# Mutating an antibody Fv against emfourin

The target was emfourin, a protealysin inhibitor from an unclassified Frankia. The site spanned two loops, neighbouring strands and a helical face.

Target sequence: MRVELERSGGFAGLTLRAVLDTDQLPPDQARKTEAALNTIRWDDQPPSPKGADYYQYQLTVTDPTGRQRSTTLYEPQIPTTLRPLLHQLVARGQLSS

Starting Fv: VH: QVQLVQSGAEVKKPGSSVKVSCKASGGFFNKEPISWVRQAPGQGLEWMGWIVAAIGKTNYAQKFQGRVIITADESSNTAYMELNSLKSEDTAVYYCAKEYDPFADDDPPLSNVGFDIWGQGTMVTVSS VL: DIVLTQTPLSLPVSLGDQASISCRSSQSLLTSFGDSNLHWYLQKPGQSPKLLIYKASNRFSGVPDRFSGSGSGTDFTLKISRVEAEDLGVYFCSQMSHGHPATFGAGTKLELK

Co-folded model of the target and the binder:
């Protein structure tokens, strides 16, 4: 499956974009990534807060059949189980001017 | 873990320029802003601007717009602050500072923690 | 710019006293998640500032529990329950809100009577 991240907000207001294909991961890491993604309530849109003082993380997942799901997670709402995945995505992400 | 080490003290004449360096050590200099903050003798702290080294993007406080140039060399993990057209009121200690990286450990606080790492400061004296 | 006004500017104390320092913001620092983006620093003589309290009330790592922060929105307080010699110096409040330059209060000098 393909995982796409867009992070925005914070003090500097920068946009970071990352892509991860779980087929390119070792099998153990791919299972952990997929398990973490299964903790997301994809059909439950959290409230849209005003302001951008916290990071906003938009995740889009494309499964092997080409179906897509996406969610927006604000930093205080991030489940602990997702933090390692977000860390990996941010580390490999690219900023835009 | 991360340290910011600044260049040494400088004495300058009015109308000249100064360039202060800030080298990050301990494995972090990436996608988060590095800010410059100054403090005149006996005065408070004044934010000057930031740079994001990975892309060279800057943001300057309005007071310093047109006089300050903040740059970075990602390959050497070094940020620079250049202040032009120096006046006696620019006499200050100049600090570089970095805000907390929420991904620095396994159980970090959220973003918006403030500046957790500061350089040792660089005294710049402007006198005739 | 968001202006932070600290009072008092000088606070003479004896060791063991309780100390209280106020910071008022020219506009609300409240986030949509109910916390406030106000931070406190201590600067000891000849040293760089050190982060003490983040988001109004959270002690940063290694900060003793005699330091406490409170307040929300525009009005904030830092308290020291029992002042020790190592607590002497200048205290600053600060904010780093998105879309604004970072700003600092003018400072409060905590000094012996």
């Amino acid at each position: 499956m393909r995982v796409e991240l867009e992070r925005s907000g914070g003090f500097a207001g920068l946009t970071l974009r990352a892509v991860l294909d779980t087929d390119q991961l070792p099998p153990d890491q791919a299972r952990k990534t997929e398990a973490a993604l299964n903790t997301i309530r994809w059909d439950d849109q959290p409230p849209s807060p005003k302001g951008a003082d916290y990071y906003q993380y938009q995740l889009t997942v494309t499964d092997p059949t080409g179906r897509q799901r996406s969610t927006t997670l604000y930093e205080p709402q991030i489940p602990t189980t997702l933090r390692p995945l977000l860390h990996q995505l941010v580390a490999r992400g690219q900023l835009s001017s | 873990q991360v340290q910011l080490v600044q260049s040494g003290a400088e004495v300058k004449k009015p109308g000249s320029s100064v360039k202060v360096s800030c080298k990050a050590s301990g494995g972090f200099f990436n996608k988060e802003p590095i800010s410059w903050v100054r403090q005149a003798p006996g005065q408070g702290l004044e934010w000057m601007g930031w740079i994001v080294a990975a892309i060279g993007k800057t943001n300057y406080a309005q007071k310093f717009q047109g006089r300050v140039i903040i740059t970075a060399d990602e390959s050497s993990n070094t940020a620079y602050m250049e202040l032009n057209s120096l006046k006696s009121e620019d006499t200050a200690v100049y600090y570089c500072a970095k805000e907390y990286d929420p991904f620095a450990d396994d159980d970090p606080p959220l973003s918006n923690v403030g500046f957790d790492i500061w350089g040792q400061g660089t005294m710049v004296t402007v006198s005739s | 710019d968001i202006v932070l006004t600290q009072t008092p500017l000088s606070l003479p104390v004896s060791l063991g006293d309780q100390a209280s320092i106020s910071c008022r913001s020219s506009q609300s620092l409240l986030t949509s998640f109910g916390d406030s983006n106000l931070h406190w620093y201590l600067q000891k003589p000849g040293q760089s500032p050190k982060l003490l309290i983040y988001k109004a009330s959270n002690r940063f790592s290694g900060v003793p529990d005699r330091f406490s922060g409170s307040g929300s929105g525009t009005d904030f307080t830092l308290k020291i329950s029992r002042v020790e010699a190592e607590d002497l110096g200048v205290y600053f409040c600060s904010q780093m809100s998105h879309g604004h330059p970072a700003t600092f209060g003018a400072g409060t000098k905590l000094e012996l009577k």

All structures and binding outcomes here were computed, not measured. Numbering is sequential along each chain. Binder residues are marked heavy or light; all others are the target's.

## Trial 1

Heavy glutamate 32 to phenylalanine was paired with heavy asparagine 112 to arginine. The glutamate had salt-bridged Arg7 and hydrogen-bonded Tyr55; the asparagine had bonded Asp53's backbone. Predicted affinity fell. The arginine added packing on Gly10, Tyr55 and Glu75, but the phenylalanine found no steady partner, so losing the glutamate's polar bonds probably hurt.

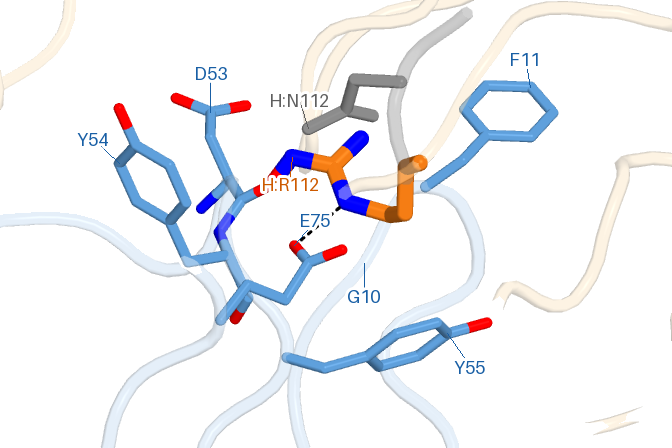
Heavy asparagine 112 to arginine near Asp53, Tyr55 and Glu75, with the old side chain gray, the new orange and target residues blue. In every panel, a dashed line is a polar contact in that particular model; only those that persist from model to model count as bonds in the text.

## Trial 2

Heavy valine 52 to proline accompanied light aspartate 35 to asparagine, at residues touching Leu14 and hydrogen-bonding Tyr54, respectively. The pair made the modelled binder far less potent. The complex could not be placed reliably, leaving the cause unclear.

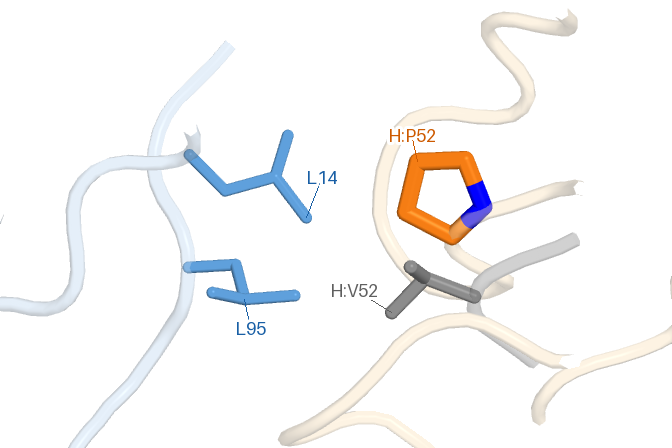
Heavy valine 52 to proline, with Leu14 and Leu95.

## Trial 3

Light phenylalanine 33 to histidine came with light serine 97 to alanine. The phenylalanine had contacted Pro49, Tyr54, Tyr74, Pro76 and Gln77; the serine had grazed Phe11 and Asp53. Predicted affinity stayed about level, leaving the working design unchanged. Histidine kept only Tyr54 and Pro76, which perhaps sufficed.

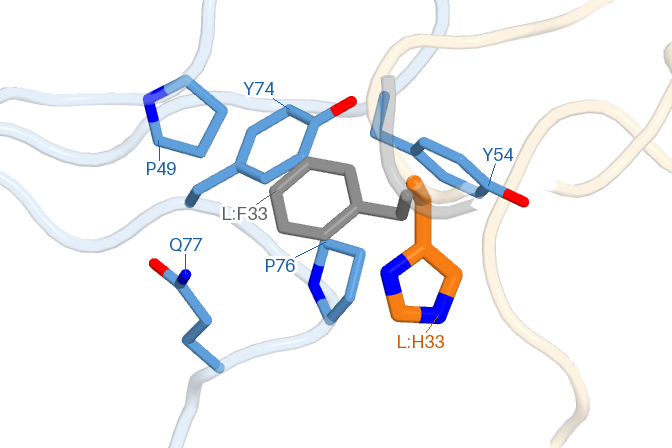
Light phenylalanine 33 to histidine, with Pro49, Tyr54 and Pro76.

## Trial 4

Light histidine 98 to tyrosine joined light alanine 102 to methionine. The histidine had hydrogen-bonded Gly10 and Asp53; the alanine had touched Phe11. Modelled binding was judged comparable to the working design's. Methionine only brushed Phe11, while tyrosine packed against Phe11 and Ala52, possibly offsetting the lost bonds.

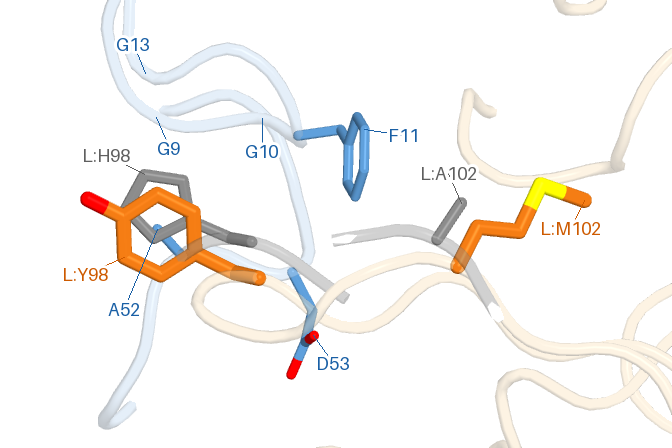
Light histidine 98 to tyrosine and alanine 102 to methionine, with Phe11 and Ala52.

## Trial 5

Heavy serine 111 to aspartate was tried with light serine 32 to isoleucine. The heavy serine had hydrogen-bonded Glu75 through side chain and backbone; the light serine had bonded Lys50's backbone. This variant was expected to bind worse. No dependable structure emerged, though aspartate might have repelled Glu75.

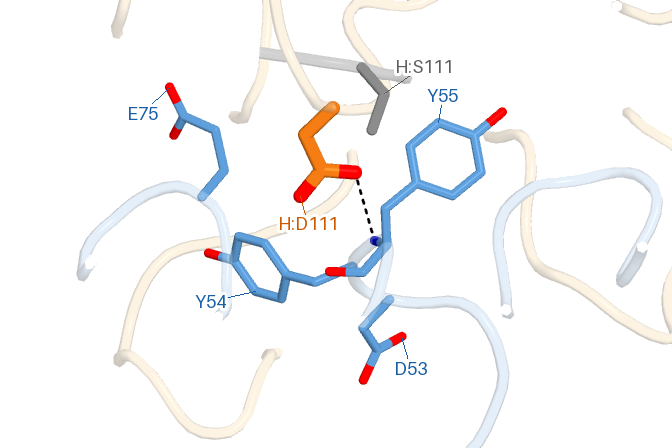
Heavy serine 111 to aspartate, with Tyr55 and Glu75.

## Trial 6

Light serine 32 to glutamate and light histidine 98 to glutamine altered contacts with Pro49 and Lys50, and with Gly10, Ala52 and Asp53, respectively. The modelled interface bound much as before. Glutamate retained only Pro49, and glutamine kept the backbone bond to Asp53. Neither original side chain seemed essential.

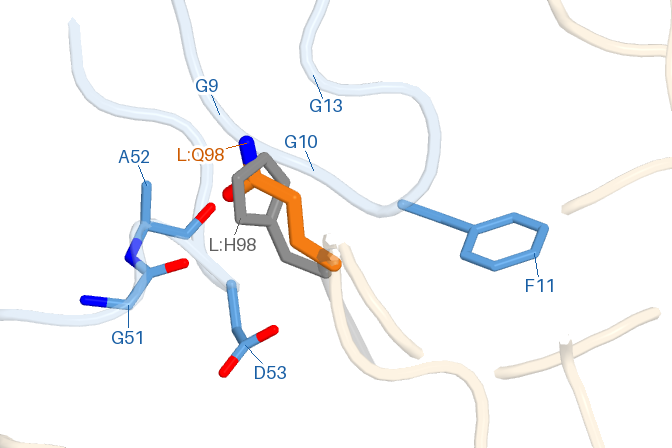
Light histidine 98 to glutamine, with Gly10, Ala52 and Asp53.

## Trial 7

Heavy tyrosine 100 to arginine accompanied light serine 97 to valine. The tyrosine had lacked lasting target contacts, and the serine had skimmed Phe11 and Asp53. Predicted affinity rose, and both mutations entered the working design. Neither gained contacts, but heavy Phe28 now reached His87 and Ala91, and heavy Ile55 reached Leu14, suggesting an indirect effect.

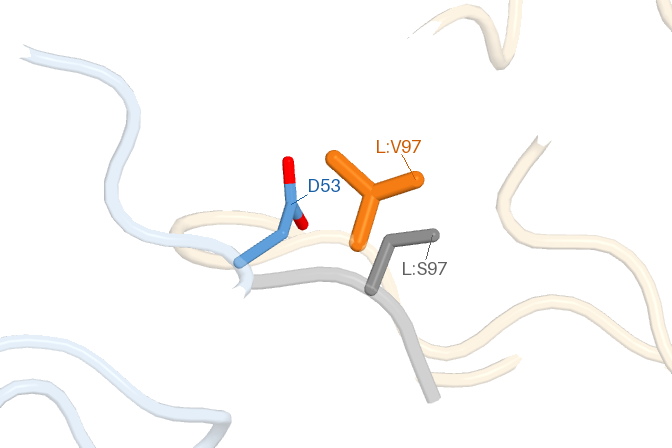
Light serine 97 to valine, with Asp53.

## Trial 8

Heavy serine 111 to glycine was combined with light serine 32 to threonine. The former had bonded Glu75 and touched Tyr55; the latter had rested against Pro49. The mutations lowered computed binding potency. Threonine bonded Lys50's backbone, but glycine lost both Glu75 hydrogen bonds, the likelier cost.

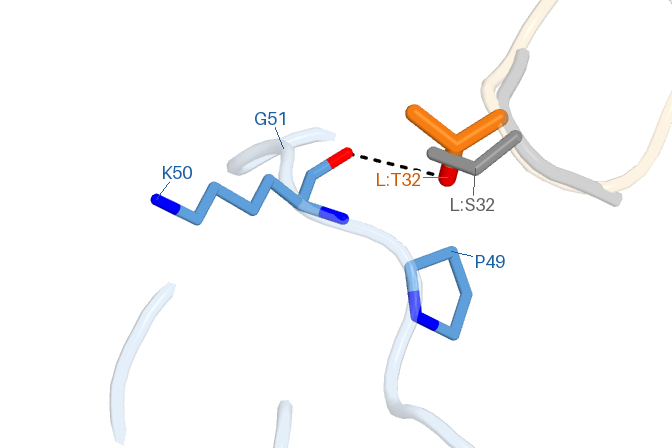
Light serine 32 to threonine, with Pro49 and Lys50.

## Trial 9

Heavy serine 111 to proline and light alanine 102 to arginine replaced partners of Glu75 and Phe11, respectively. Predicted affinity dropped sharply. Proline still touched Glu75 but, lacking a hydroxyl and a backbone NH, could not donate hydrogen bonds. Arginine lost Phe11, and either change could have contributed.

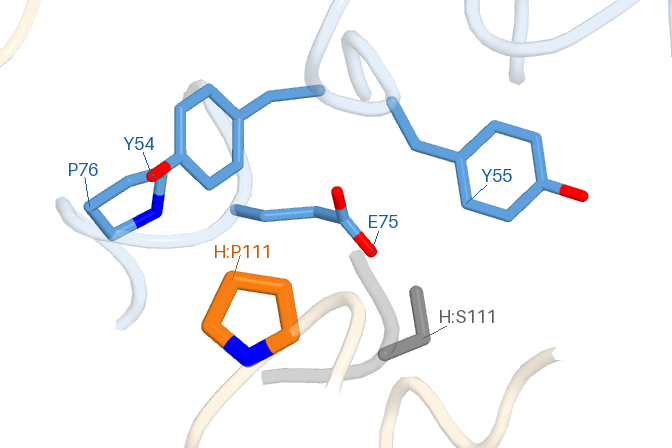
Heavy serine 111 to proline, with Tyr55 and Glu75.

## Trial 10

Heavy isoleucine 55 to phenylalanine came with heavy phenylalanine 103 to valine. The isoleucine had contacted Leu14 and Leu95; the phenylalanine had lain against Tyr57, Leu86, His87 and Val90. Modelled binding was judged far worse. The new ring met Leu95, Ser96 and Ser97, while valine reached only Val90 and Ala91, probably too small to fill the vacated space.

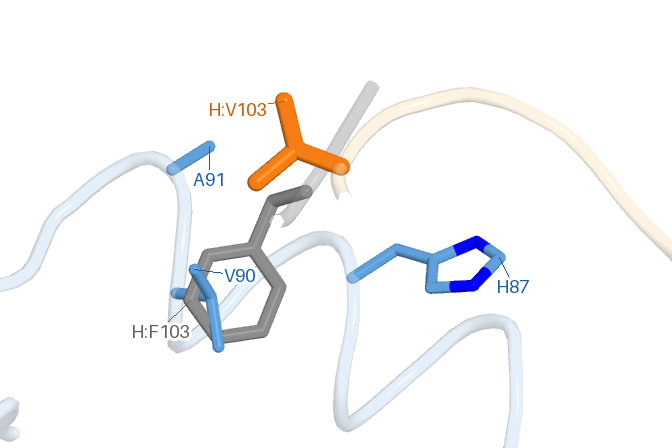
Heavy phenylalanine 103 to valine near His87, Val90 and Ala91, with the old binder superimposed on the new pose.

## Trial 11

Heavy proline 109 to leucine was paired with a reversion, light valine 97 to serine. The proline's backbone had bonded Arg83; the valine had brushed Phe11 and Asp53. The variant was predicted to bind less well. Serine made the same faint contacts, while leucine lost Arg83. Proline's rigidity may have positioned that bond, though the reversion could also have mattered.

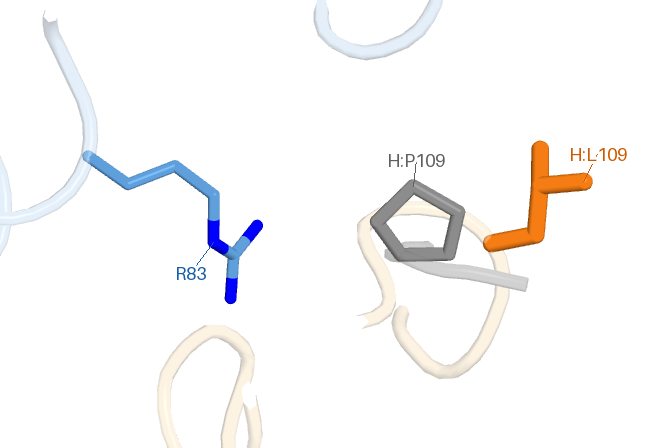
Heavy proline 109 to leucine, with Arg83.

## Trial 12

Heavy lysine 31 to isoleucine joined light histidine 100 to glycine. The lysine had touched Leu95 and bonded the backbones of Val90, Ala91 and Gly93; the histidine had grazed Phe11. The modelled interface bound better, and the working design took both mutations. Isoleucine nestled against Leu16 and Leu95, and light Gly99 gained a backbone bond with Phe11. Hydrophobic packing, a more flexible loop, or both may have helped.

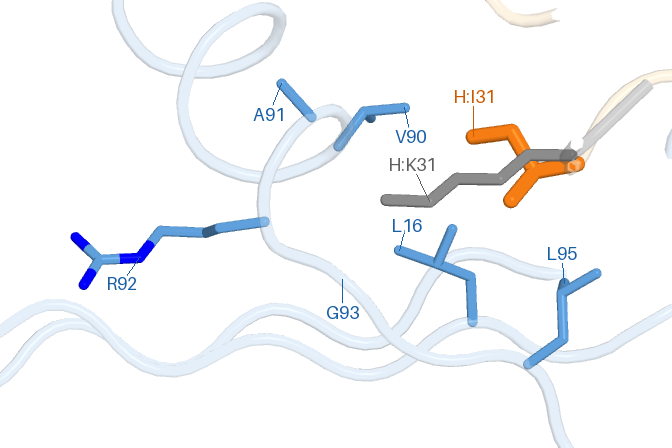
Heavy lysine 31 to isoleucine, with Leu16 and Leu95.

## Trial 13

Heavy alanine 54 to valine accompanied heavy phenylalanine 103 to tryptophan. The alanine had skimmed Leu95; the phenylalanine now sat among Tyr57, Ile78, Arg83, Leu86 and His87. Computed affinity fell steeply. Valine packed against Leu95 and tryptophan hydrogen-bonded Tyr57, but the Ile78 contact vanished and heavy Phe28 lost its hold on the helix. The larger ring may have fitted poorly.

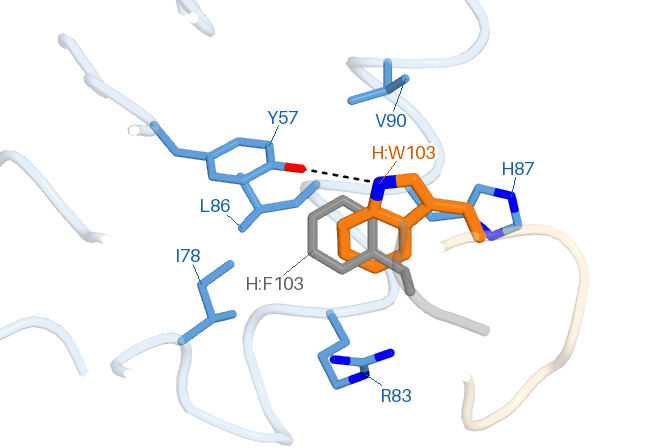
Heavy phenylalanine 103 to tryptophan, with Tyr57, Ile78 and His87.

## Trial 14

Heavy phenylalanine 103 to tyrosine and light aspartate 35 to arginine changed the occupant of that same pocket and a hydrogen-bond partner of Tyr54. They rendered the modelled binder much less potent. Tyrosine kept only His87, and arginine scarcely reached Tyr54. The pocket may have disfavored a hydroxyl, but both contacts had deteriorated.

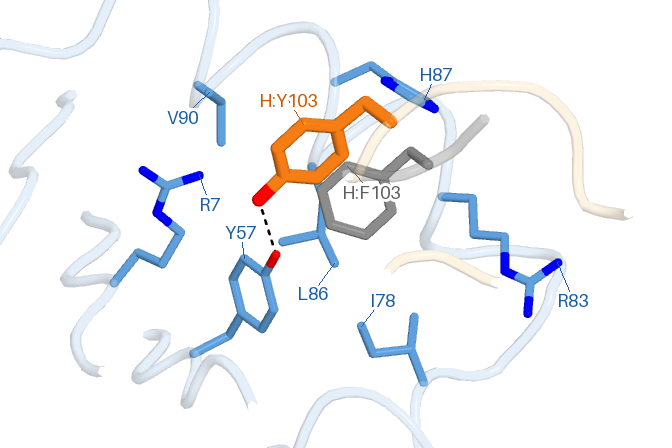
Heavy phenylalanine 103 to tyrosine, with Tyr57, Leu86 and His87.

## Trial 15

Light serine 32 to tyrosine came with light aspartate 35 to tyrosine, at residues hydrogen-bonded to Lys50 and Tyr54, respectively. Predicted affinity went far down. The first ring lay against Pro47 and Pro49, and the second grazed Pro76. Such packing apparently could not replace the lost hydrogen bonds.

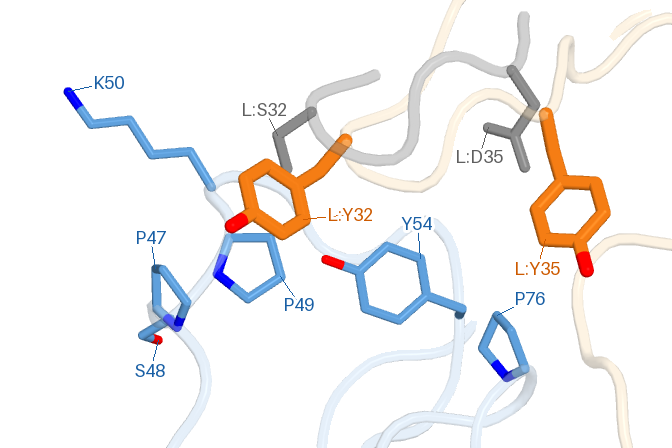
Light serine 32 and aspartate 35 to tyrosine, with Pro49, Lys50 and Tyr54.

## Trial 16

Heavy proline 33 to isoleucine joined heavy leucine 110 to alanine. The proline had touched Ala12; the leucine had covered Tyr54, Glu75 and Pro76. Computed binding was judged much poorer. Isoleucine shifted to Phe11, alanine hardly reached Glu75, and heavy Phe28 left the helix. Lost packing was a plausible cause.

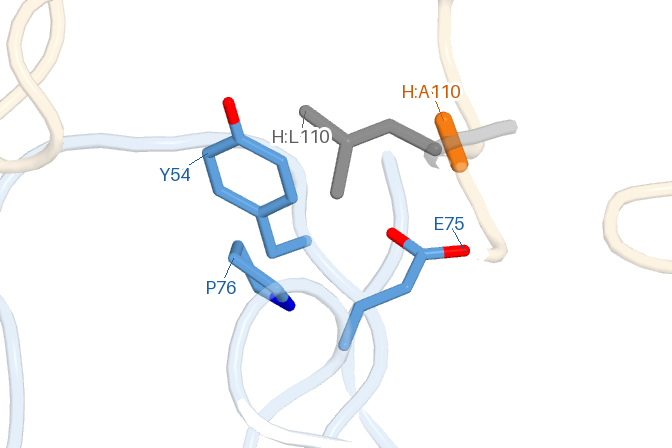
Heavy leucine 110 to alanine, with Tyr54, Glu75 and Pro76.

## Trial 17

Light serine 32 to glycine accompanied light alanine 102 to serine. The serine had touched Pro49 and bonded Lys50; the alanine had brushed Phe11. The variant was expected to bind about equally and was not carried forward. Glycine preserved the backbone bond with Lys50 and the new serine contacted Phe11, suggesting that small residues sufficed at both positions.

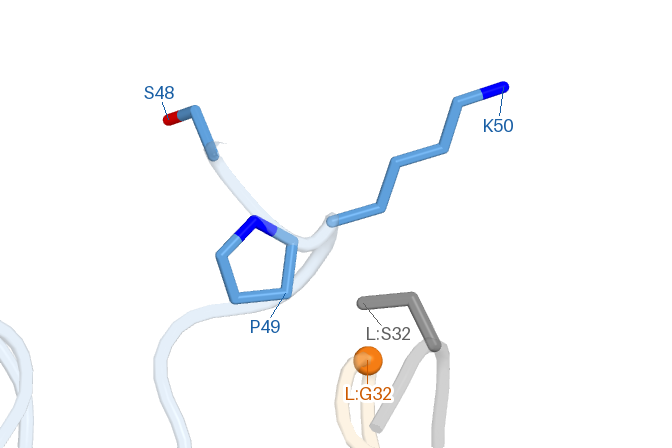
Light serine 32 to glycine, with Pro49 and Lys50.

## What the predictions favored

The best design, from trial 12, was predicted to bind far better than the start, with a confidently modelled interface. It carried heavy lysine 31 to isoleucine, heavy tyrosine 100 to arginine, light serine 97 to valine and light histidine 100 to glycine.

Final Fv: VH: QVQLVQSGAEVKKPGSSVKVSCKASGGFFNIEPISWVRQAPGQGLEWMGWIVAAIGKTNYAQKFQGRVIITADESSNTAYMELNSLKSEDTAVYYCAKERDPFADDDPPLSNVGFDIWGQGTMVTVSS VL: DIVLTQTPLSLPVSLGDQASISCRSSQSLLTSFGDSNLHWYLQKPGQSPKLLIYKASNRFSGVPDRFSGSGSGTDFTLKISRVEAEDLGVYFCSQMVHGGPATFGAGTKLELK

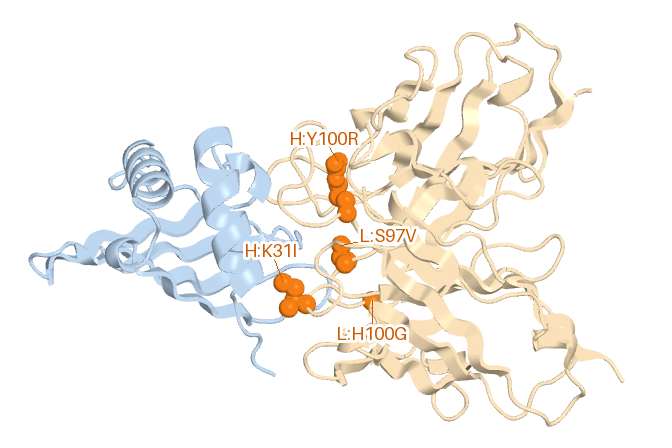
The final complex, with the target pale blue, the binder pale orange and the mutated side chains as orange spheres.

Because mutations came in pairs, each position's preference remained an inference. The predictions favored hydrophobic packing from heavy Phe103 between Tyr57 and the Arg83–His87 helix, heavy Phe28 against His87, Val90 and Ala91, heavy Ile31 against Leu16 and Leu95, and heavy Leu110 over Tyr54 and Pro76. Heavy Trp50 and light Met96, both untested, covered Phe11.

They also favored specific polar partners: heavy Glu32 for Arg7 and Tyr55, heavy Ser111 for Glu75, light Asp35 for Tyr54, and heavy Pro109's backbone for Arg83. Light positions 32, 33, 98 and 102 tolerated some substitutions. The changes to avoid were resizing or adding polarity to heavy Phe103, shortening heavy Leu110, and replacing heavy Ser111 or light Asp35.